Engineer: The target is an Rrf2 family transcriptional regulator from Actinomycetota: MRMSAKAEYAVRAMIQLATVPDGTLVKTDDLAQAQGIPPQFLVDILTNLRTDRLVRSHRGREGGYELARPGKDISIADVLRCIDGPLASVRDIGLGDLPYSGPTAALTDVWRALRASMRSVLEETTLADVATGSLPKHVAQLADDYRKQESQRHGTARTGD

The starting design is an 80-residue minibinder: GVTEEDREYSARLLRNAGNIDYDDLYAYFKYFRLFYENGMTERARQLAEVFIRHFEKNHLENKKQLKAFYEDIKALMAAQ

Computed backbone of the complex, before any changes:
Amino acid sequence: MRMSAKAEYAVRAMIQLATVPDGTLVKTDDLAQAQGIPPQFLVDILTNLRTDRLVRSHRGREGGYELARPGKDISIADVLRCIDGPLASVRDIGLGDLPYSGPTAALTDVWRALRASMRSVLEETTLADVATGSLPKHVAQLADDYRKQESQRHGTARTGD
Amino acid sequence: GVTEEDREYSARLLRNAGNIDYDDLYAYFKYFRLFYENGMTERARQLAEVFIRHFEKNHLENKKQLKAFYEDIKALMAAQ
Repeated sequence: MRMSAKAEYAVRAMIQLATVPDGTLVKTDDLAQAQGIPPQFLVDILTNLRTDRLVRSHRGREGGYELARPGKDISIADVLRCIDGPLASVRDIGLGDLPYSGPTAALTDVWRALRASMRSVLEETTLADVATGSLPKHVAQLADDYRKQESQRHGTARTGD
Repeated sequence: GVTEEDREYSARLLRNAGNIDYDDLYAYFKYFRLFYENGMTERARQLAEVFIRHFEKNHLENKKQLKAFYEDIKALMAAQ
């Protein structure tokens, strides 16, 4: 499944907000500058996040944005779902309603396993986890396994080039 | 505003409500808010009813984001 550019910007914006003390407001322009987000995208992103109760906005000279709840209580999945919709969505309907039969009958359980796998990483990882660099152990292990495979590919690429 | 694509998508959500899980509820909330904010009260009510039933039946109170949506839906529906 593909993450949109808008969703990726939203995750970075939310992590940036998680780096400040509770009650500290961040102005939209400062958030855009800190994360290199085009301002027009950020305005739309913050509107979606506010509608979903992931951020609160405050008007006025001293106004800005803050997380609606502590970063330890907001997952990466919460942010992605706000922008891109349900995890591992297939044709915008419930996975159990997909019309599979015969040789395709097992595909529903493949999609369920994919969604469960995405949850095990994205729902278990909070904004606070990323902001502090302290990922859940199983997430850190998966990333370490991936890095080991990259090292093997670099070795293979040196011999195969 | 509300596009024809939005109406068709929400119609699919309502036709296919029997086998959803909690990820799918994000789509129900999105279109509930869209229709509520655009004065399409009956379509908004239908989406809200699916959300509420699934949330309560599956005891989703521990899902903090879905709890926030549930509280919004209840508050907005009570204001009508």

Where do they meet?

Analyst: The binder's helix 2 and the preceding loop face a basic patch of target Arg81, Arg115 and Arg119. Helix 1 lies against target Asp92 and Asp97, and helix 4 against target Asp52, Arg53 and Asp73. All structures and binding outcomes here come from computation, not measurement.

Engineer: If the binder carries p.Asp23Glu + p.Phe69His, does binding strengthen? Asp23, in helix 2, forms salt bridges with target Arg81 and Arg119; Phe69, in helix 4, rests against target Asp52.

Analyst: Yes, it is predicted to, and this becomes the baseline. Glu23 keeps both bridges and adds packing against target Arg119, while His69 still contacts target Asp52. Longer reach or a more polar ring may help, but neither mutation is isolated.

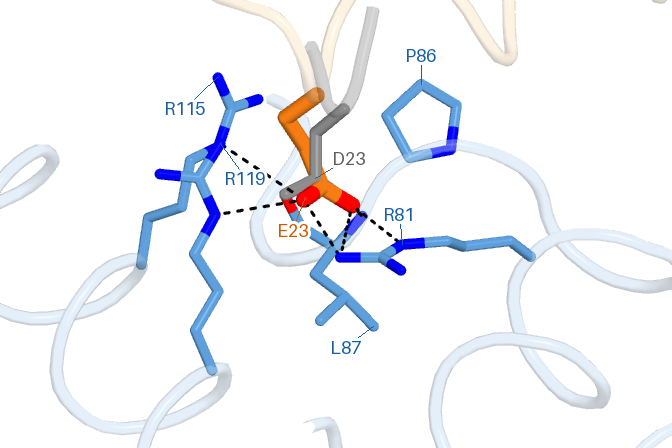
The p.Asp23Glu site, old side chain gray and new orange, with target residues including Arg81 and Arg119 in blue. Throughout, dashed lines are the polar contacts of just the one model drawn; some don't hold up in repeat predictions, and the text doesn't count them.

Engineer: Can p.Tyr9Phe + p.Gln65Arg out-bind the baseline? Tyr9, in helix 1, touches target Asp92; Gln65, in helix 4, hydrogen-bonds to target Arg69 and the Asp52 backbone.

Analyst: No, it is predicted to fall far short. Phe9 keeps its contact. Arg65 bridges to target Asp52 but sits near target Arg69, where repulsion may outweigh that gain.

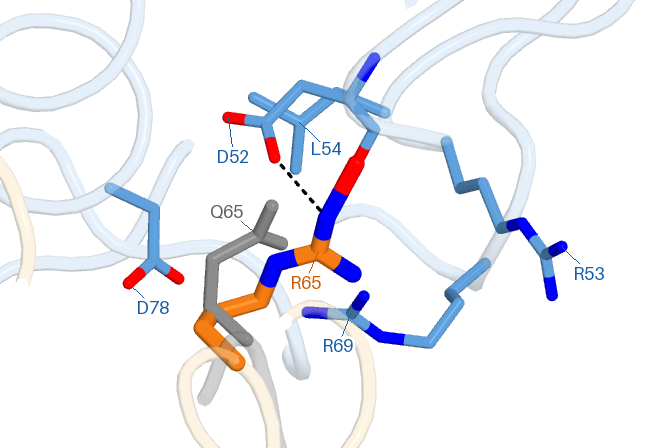
The p.Gln65Arg site with target Asp52 and Arg69.

Engineer: Could p.Tyr22Arg weaken the interaction? This helix 2 tyrosine hydrogen-bonds to target Arg119 and Glu123.

Analyst: Unlikely; modelled binding stays similar. Arg22 pairs with target Glu123 but approaches target Arg81 and Arg119, so attraction and repulsion may cancel.

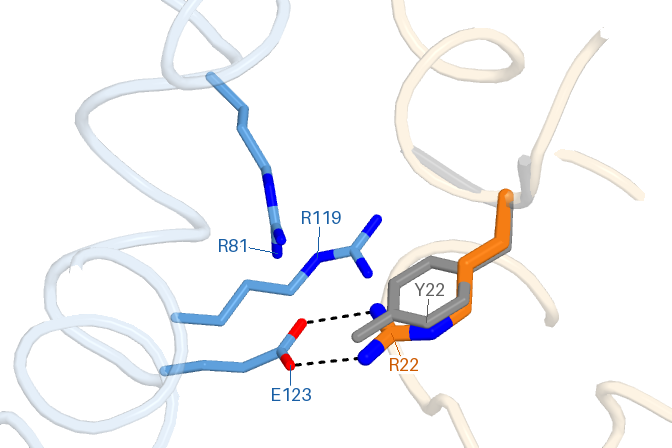
The p.Tyr22Arg site with target Arg81, Arg119 and Glu123.

Engineer: Would p.Leu13His + p.Glu23Trp strengthen binding? Leu13, in helix 1, has no lasting target contact; Glu23 bridges two target arginines.

Analyst: No, predicted binding weakens greatly. His13 bonds to the backbone of target Asp92, and Trp23 reaches target Ala88 and Met118, but these gains probably cannot replace two salt bridges.

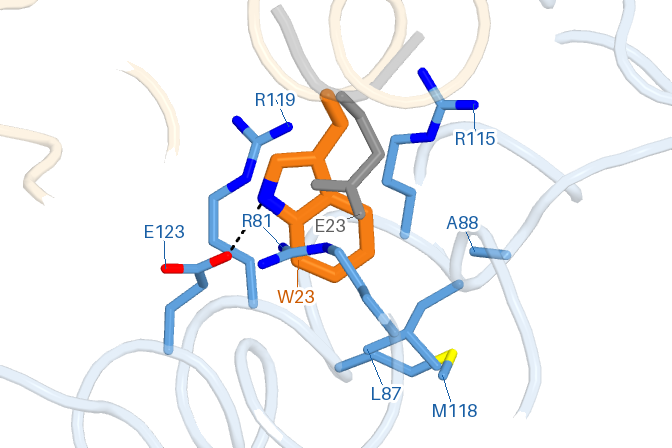
The p.Glu23Trp site with target Arg81, Met118 and Arg119.

Engineer: Can p.Asp21Phe + p.Glu23Asp beat the baseline? Asp21, in the loop before helix 2, pairs with target Arg119, as Glu23 does.

Analyst: No, it is computed to be far worse, with no reliable placement to explain why. The starting design accommodates Asp23, which casts suspicion on Phe21.

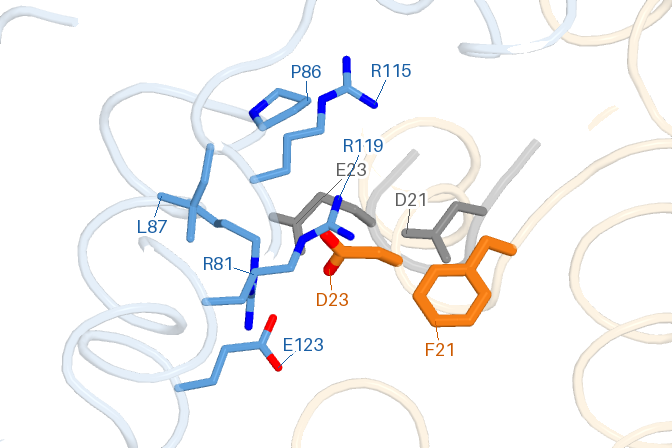
The p.Asp21Phe + p.Glu23Asp sites with target Arg81, Arg115 and Arg119.

Engineer: Could p.Asp21Val alone, replacing that same partner of target Arg119, weaken the interaction?

Analyst: Yes, a large loss is expected. Val21 makes no consistent contact, and binder Tyr22 loses its hydrogen bond to target Arg119. The basic patch seems to need this acid.

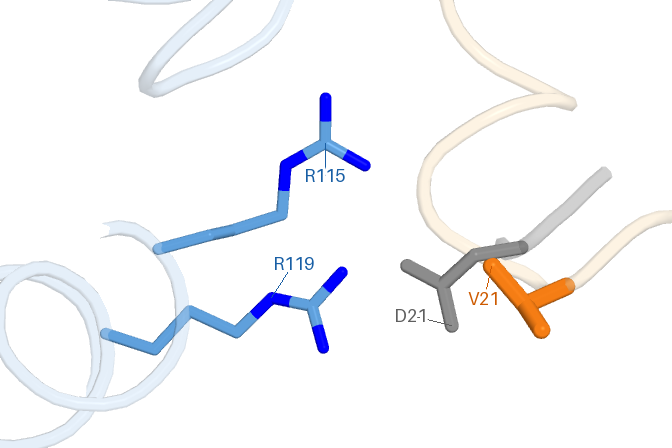
The p.Asp21Val site with target Arg115 and Arg119.

Engineer: With p.Asn16Arg, would binding get stronger? Asn16, in helix 1, leans on target Asp97.

Analyst: No, it is predicted to stay about the same. Arg16 gains a salt bridge to target Asp97, perhaps offset by binder Asn19 and Asp24 losing bonds to target Gly96 and Arg115.

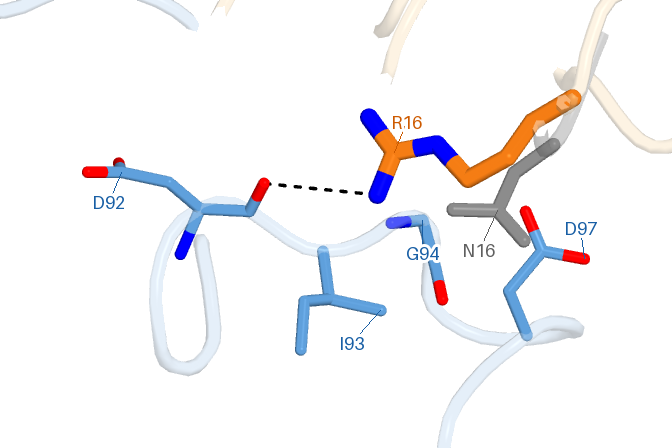
The p.Asn16Arg site with target Ile93 and Asp97.

Engineer: Can p.Arg33Val + p.Lys64Leu out-bind the baseline? Arg33, in helix 2, touches target Thr51; Lys64, in helix 4, bridges to target Asp73.

Analyst: Yes, in the prediction it can, and both mutations join the baseline. Val33 still touches target Thr51, Leu64 lies against target Arg69 and Asp73, and binder Gln65 and His69 gain hydrogen bonds to target Asp52. Shorter, uncharged side chains may let this edge settle, though the credit cannot be divided.

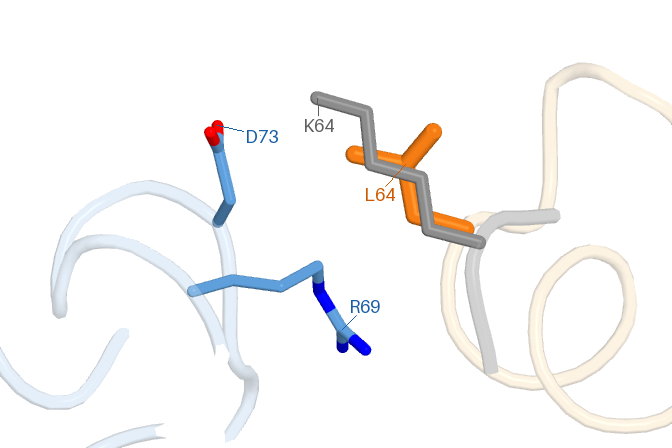
The p.Lys64Leu site with target Arg69 and Asp73.

Engineer: Could p.Tyr9Phe + p.Ala27Asn weaken binding? Tyr9 contacts target Asp92; Ala27, in helix 2, contacts target Pro86.

Analyst: Unlikely; the prediction is little changed. Both contacts persist. The tyrosine hydroxyl looks dispensable, which points to binder Arg65 as the problem in the earlier step.

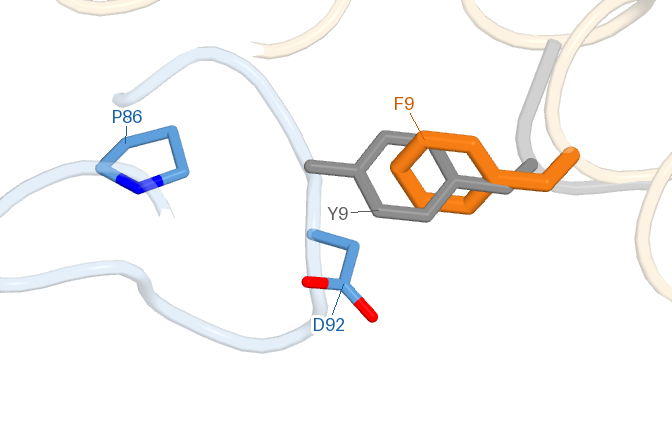
The p.Tyr9Phe site with target Pro86 and Asp92.

Engineer: Would p.Ala27Asn + p.Phe29Trp tighten binding? Ala27 meets target Pro86, and nearby Phe29 only grazes target Thr51 and Asp52.

Analyst: No, it is expected to weaken instead. Asn27 keeps its contact. Trp29 hydrogen-bonds to target Asp52 while binder Gln65 and His69 lose bonds there, so the larger ring may disrupt a better arrangement.

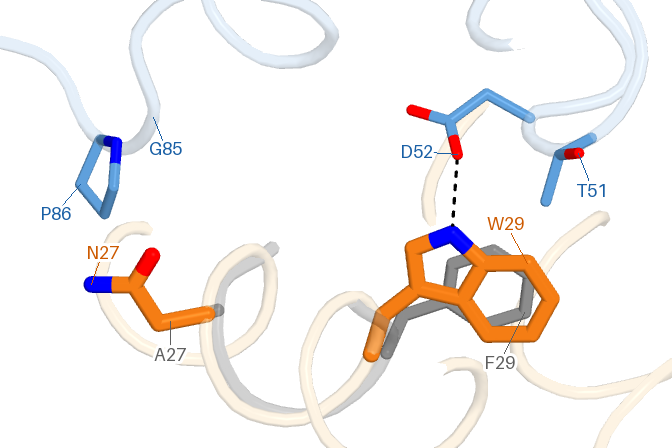
The p.Ala27Asn + p.Phe29Trp sites with target Asp52 and Pro86.

Engineer: Can p.Val33Gln + p.His69Gly surpass the baseline? Val33 touches target Thr51, and His69 hydrogen-bonds to target Asp52.

Analyst: No, modelled binding falls far short. Gln33 bonds to the backbone of target Thr51, but Gly69 loses contact and binder Gln65 loses a bond to target Asp52. Dismantling that network is the likely cost, and glycine may also loosen helix 4.

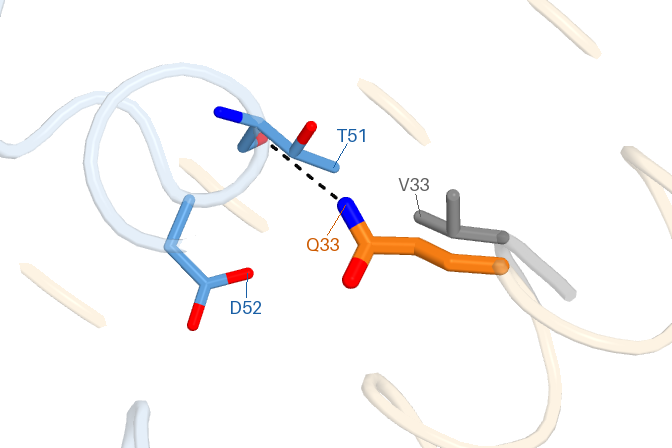
The p.Val33Gln site with target Thr51 and Asp52.

Engineer: Could p.Lys63Val + p.Asp72Val weaken the interaction? Loop residue Lys63 bridges to target Glu123, and Asp72, in helix 4, to target Arg53.

Analyst: Unlikely; computed binding stays similar. Both bridges go, though Val72 still rests against target Arg53. These pairs may be worth little, as is common when water competes for the charges.

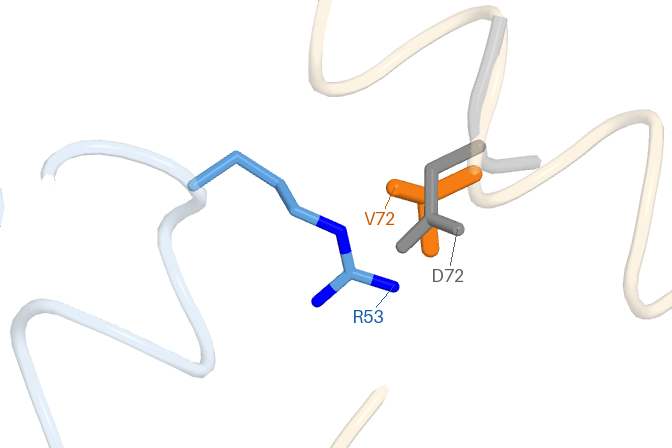
The p.Asp72Val site with target Arg53.

Engineer: If the binder carries p.Asn19Gln + p.Ala68Gly, does binding improve? Loop residue Asn19 hydrogen-bonds to target Asp97 and the Gly96 backbone; Ala68, in helix 4, brushes target Arg53 and Arg69.

Analyst: No, it is predicted to drop sharply. Gln19 only skims the target, Gly68 has no lasting contact, and binder Gln65 and His69 lose bonds to target Asp52. The longer amide may fit poorly, or glycine may unsettle the helix.

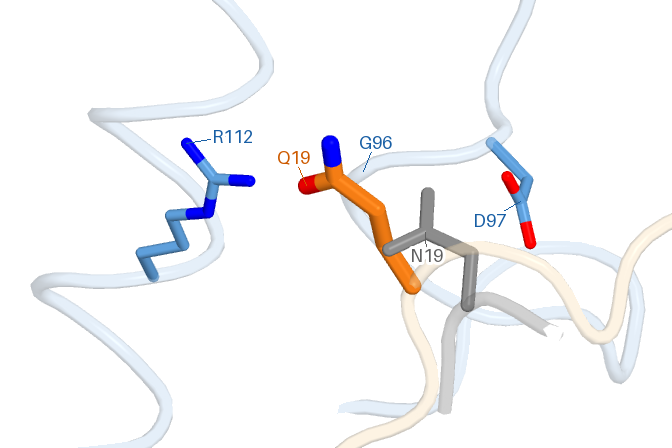
The p.Asn19Gln site with target Gly96 and Asp97.

Engineer: Can p.Asp72Ser, replacing the acid paired with target Arg53, out-bind the baseline?

Analyst: Yes, it is predicted to, and it is carried forward. Ser72 hydrogen-bonds to target Arg53, while binder Tyr22 and Gln65 gain packing elsewhere. A small hydroxyl may fit better than aspartate while offering a bond that valine cannot.

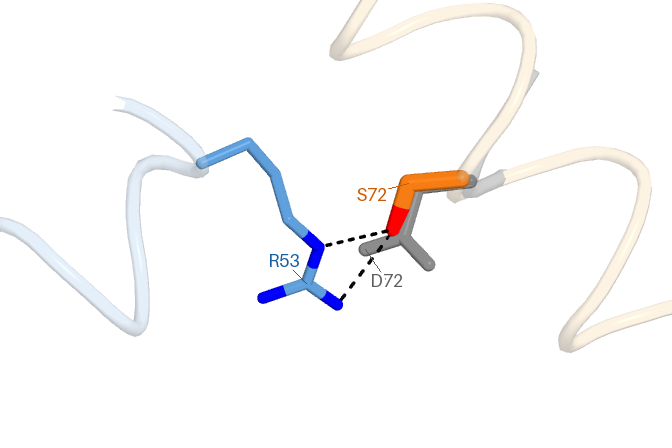
The p.Asp72Ser site with target Arg53.

Engineer: Could p.Glu23Gln weaken binding? Glu23 holds target Arg81, Arg119 and the Leu87 backbone.

Analyst: Yes, the predicted loss is large. Gln23 touches target Arg119 and hydrogen-bonds to target Glu123, but both bridges and the backbone bond disappear. Since its size is similar, the missing charge is the likely cause.

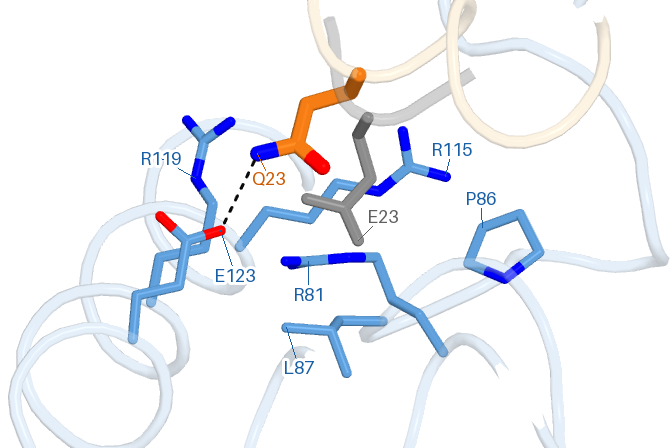
The p.Glu23Gln site with target Arg81, Arg119 and Glu123.

Engineer: Would p.Glu23Lys, at that same position between the target arginines, strengthen binding?

Analyst: No, it is expected to be much weaker. No trustworthy bound arrangement emerges, so contacts cannot explain it, but repulsion from the basic patch is plausible.

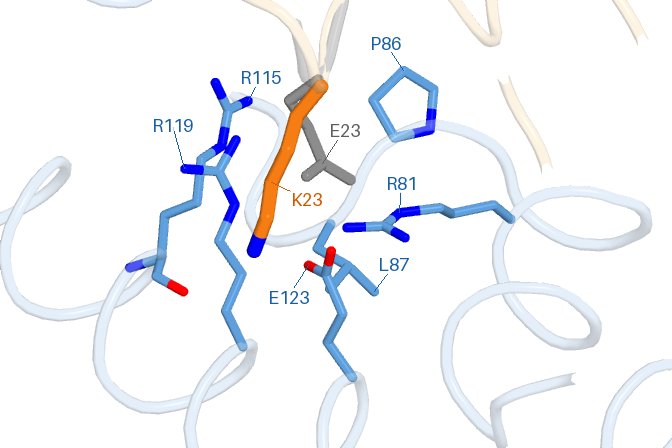
The p.Glu23Lys variant laid onto the baseline's pose, with target Arg81, Arg115 and Arg119.

Engineer: Which design is best overall?

Analyst: The one carrying p.Asp23Glu + p.Arg33Val + p.Lys64Leu + p.Phe69His + p.Asp72Ser. It is predicted to bind far better than the start, with a confidently modelled interface: GVTEEDREYSARLLRNAGNIDYEDLYAYFKYFVLFYENGMTERARQLAEVFIRHFEKNHLENKLQLKAHYESIKALMAAQ

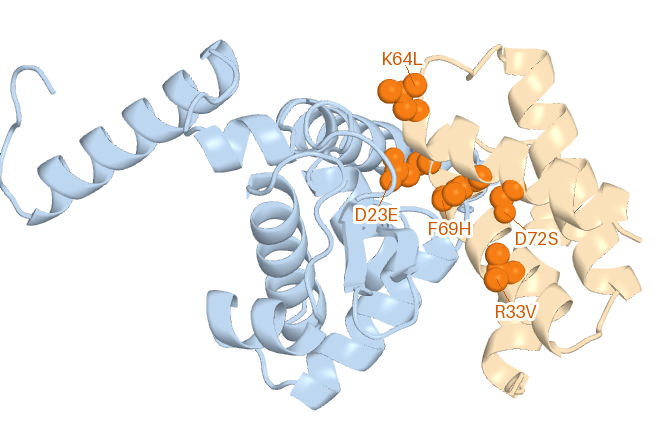
The final complex, target pale blue and binder pale orange, with side chains that differ from the start as orange spheres.

Engineer: What does this target want from a binder?

Analyst: The predictions favor acids at binder positions 21 and 23, facing the target's arginine patch, and hydrogen-bonding Gln65 and His69 around target Asp52. They favor a small polar residue at 72 beside target Arg53 and, on evidence from paired mutations, keeping Asn19 and using aliphatic side chains at 33 and 64. Binder positions 9, 16, 22, 27 and 63 appear to tolerate some change.

They argue against neutral or positive residues at 23 and hydrophobic ones at 21. Less certainly, they disfavor arginine at 65, tryptophan at 29 and glycine in helix 4. Adding a salt bridge elsewhere does not by itself improve predicted binding; the ones to preserve are those at the arginine patch.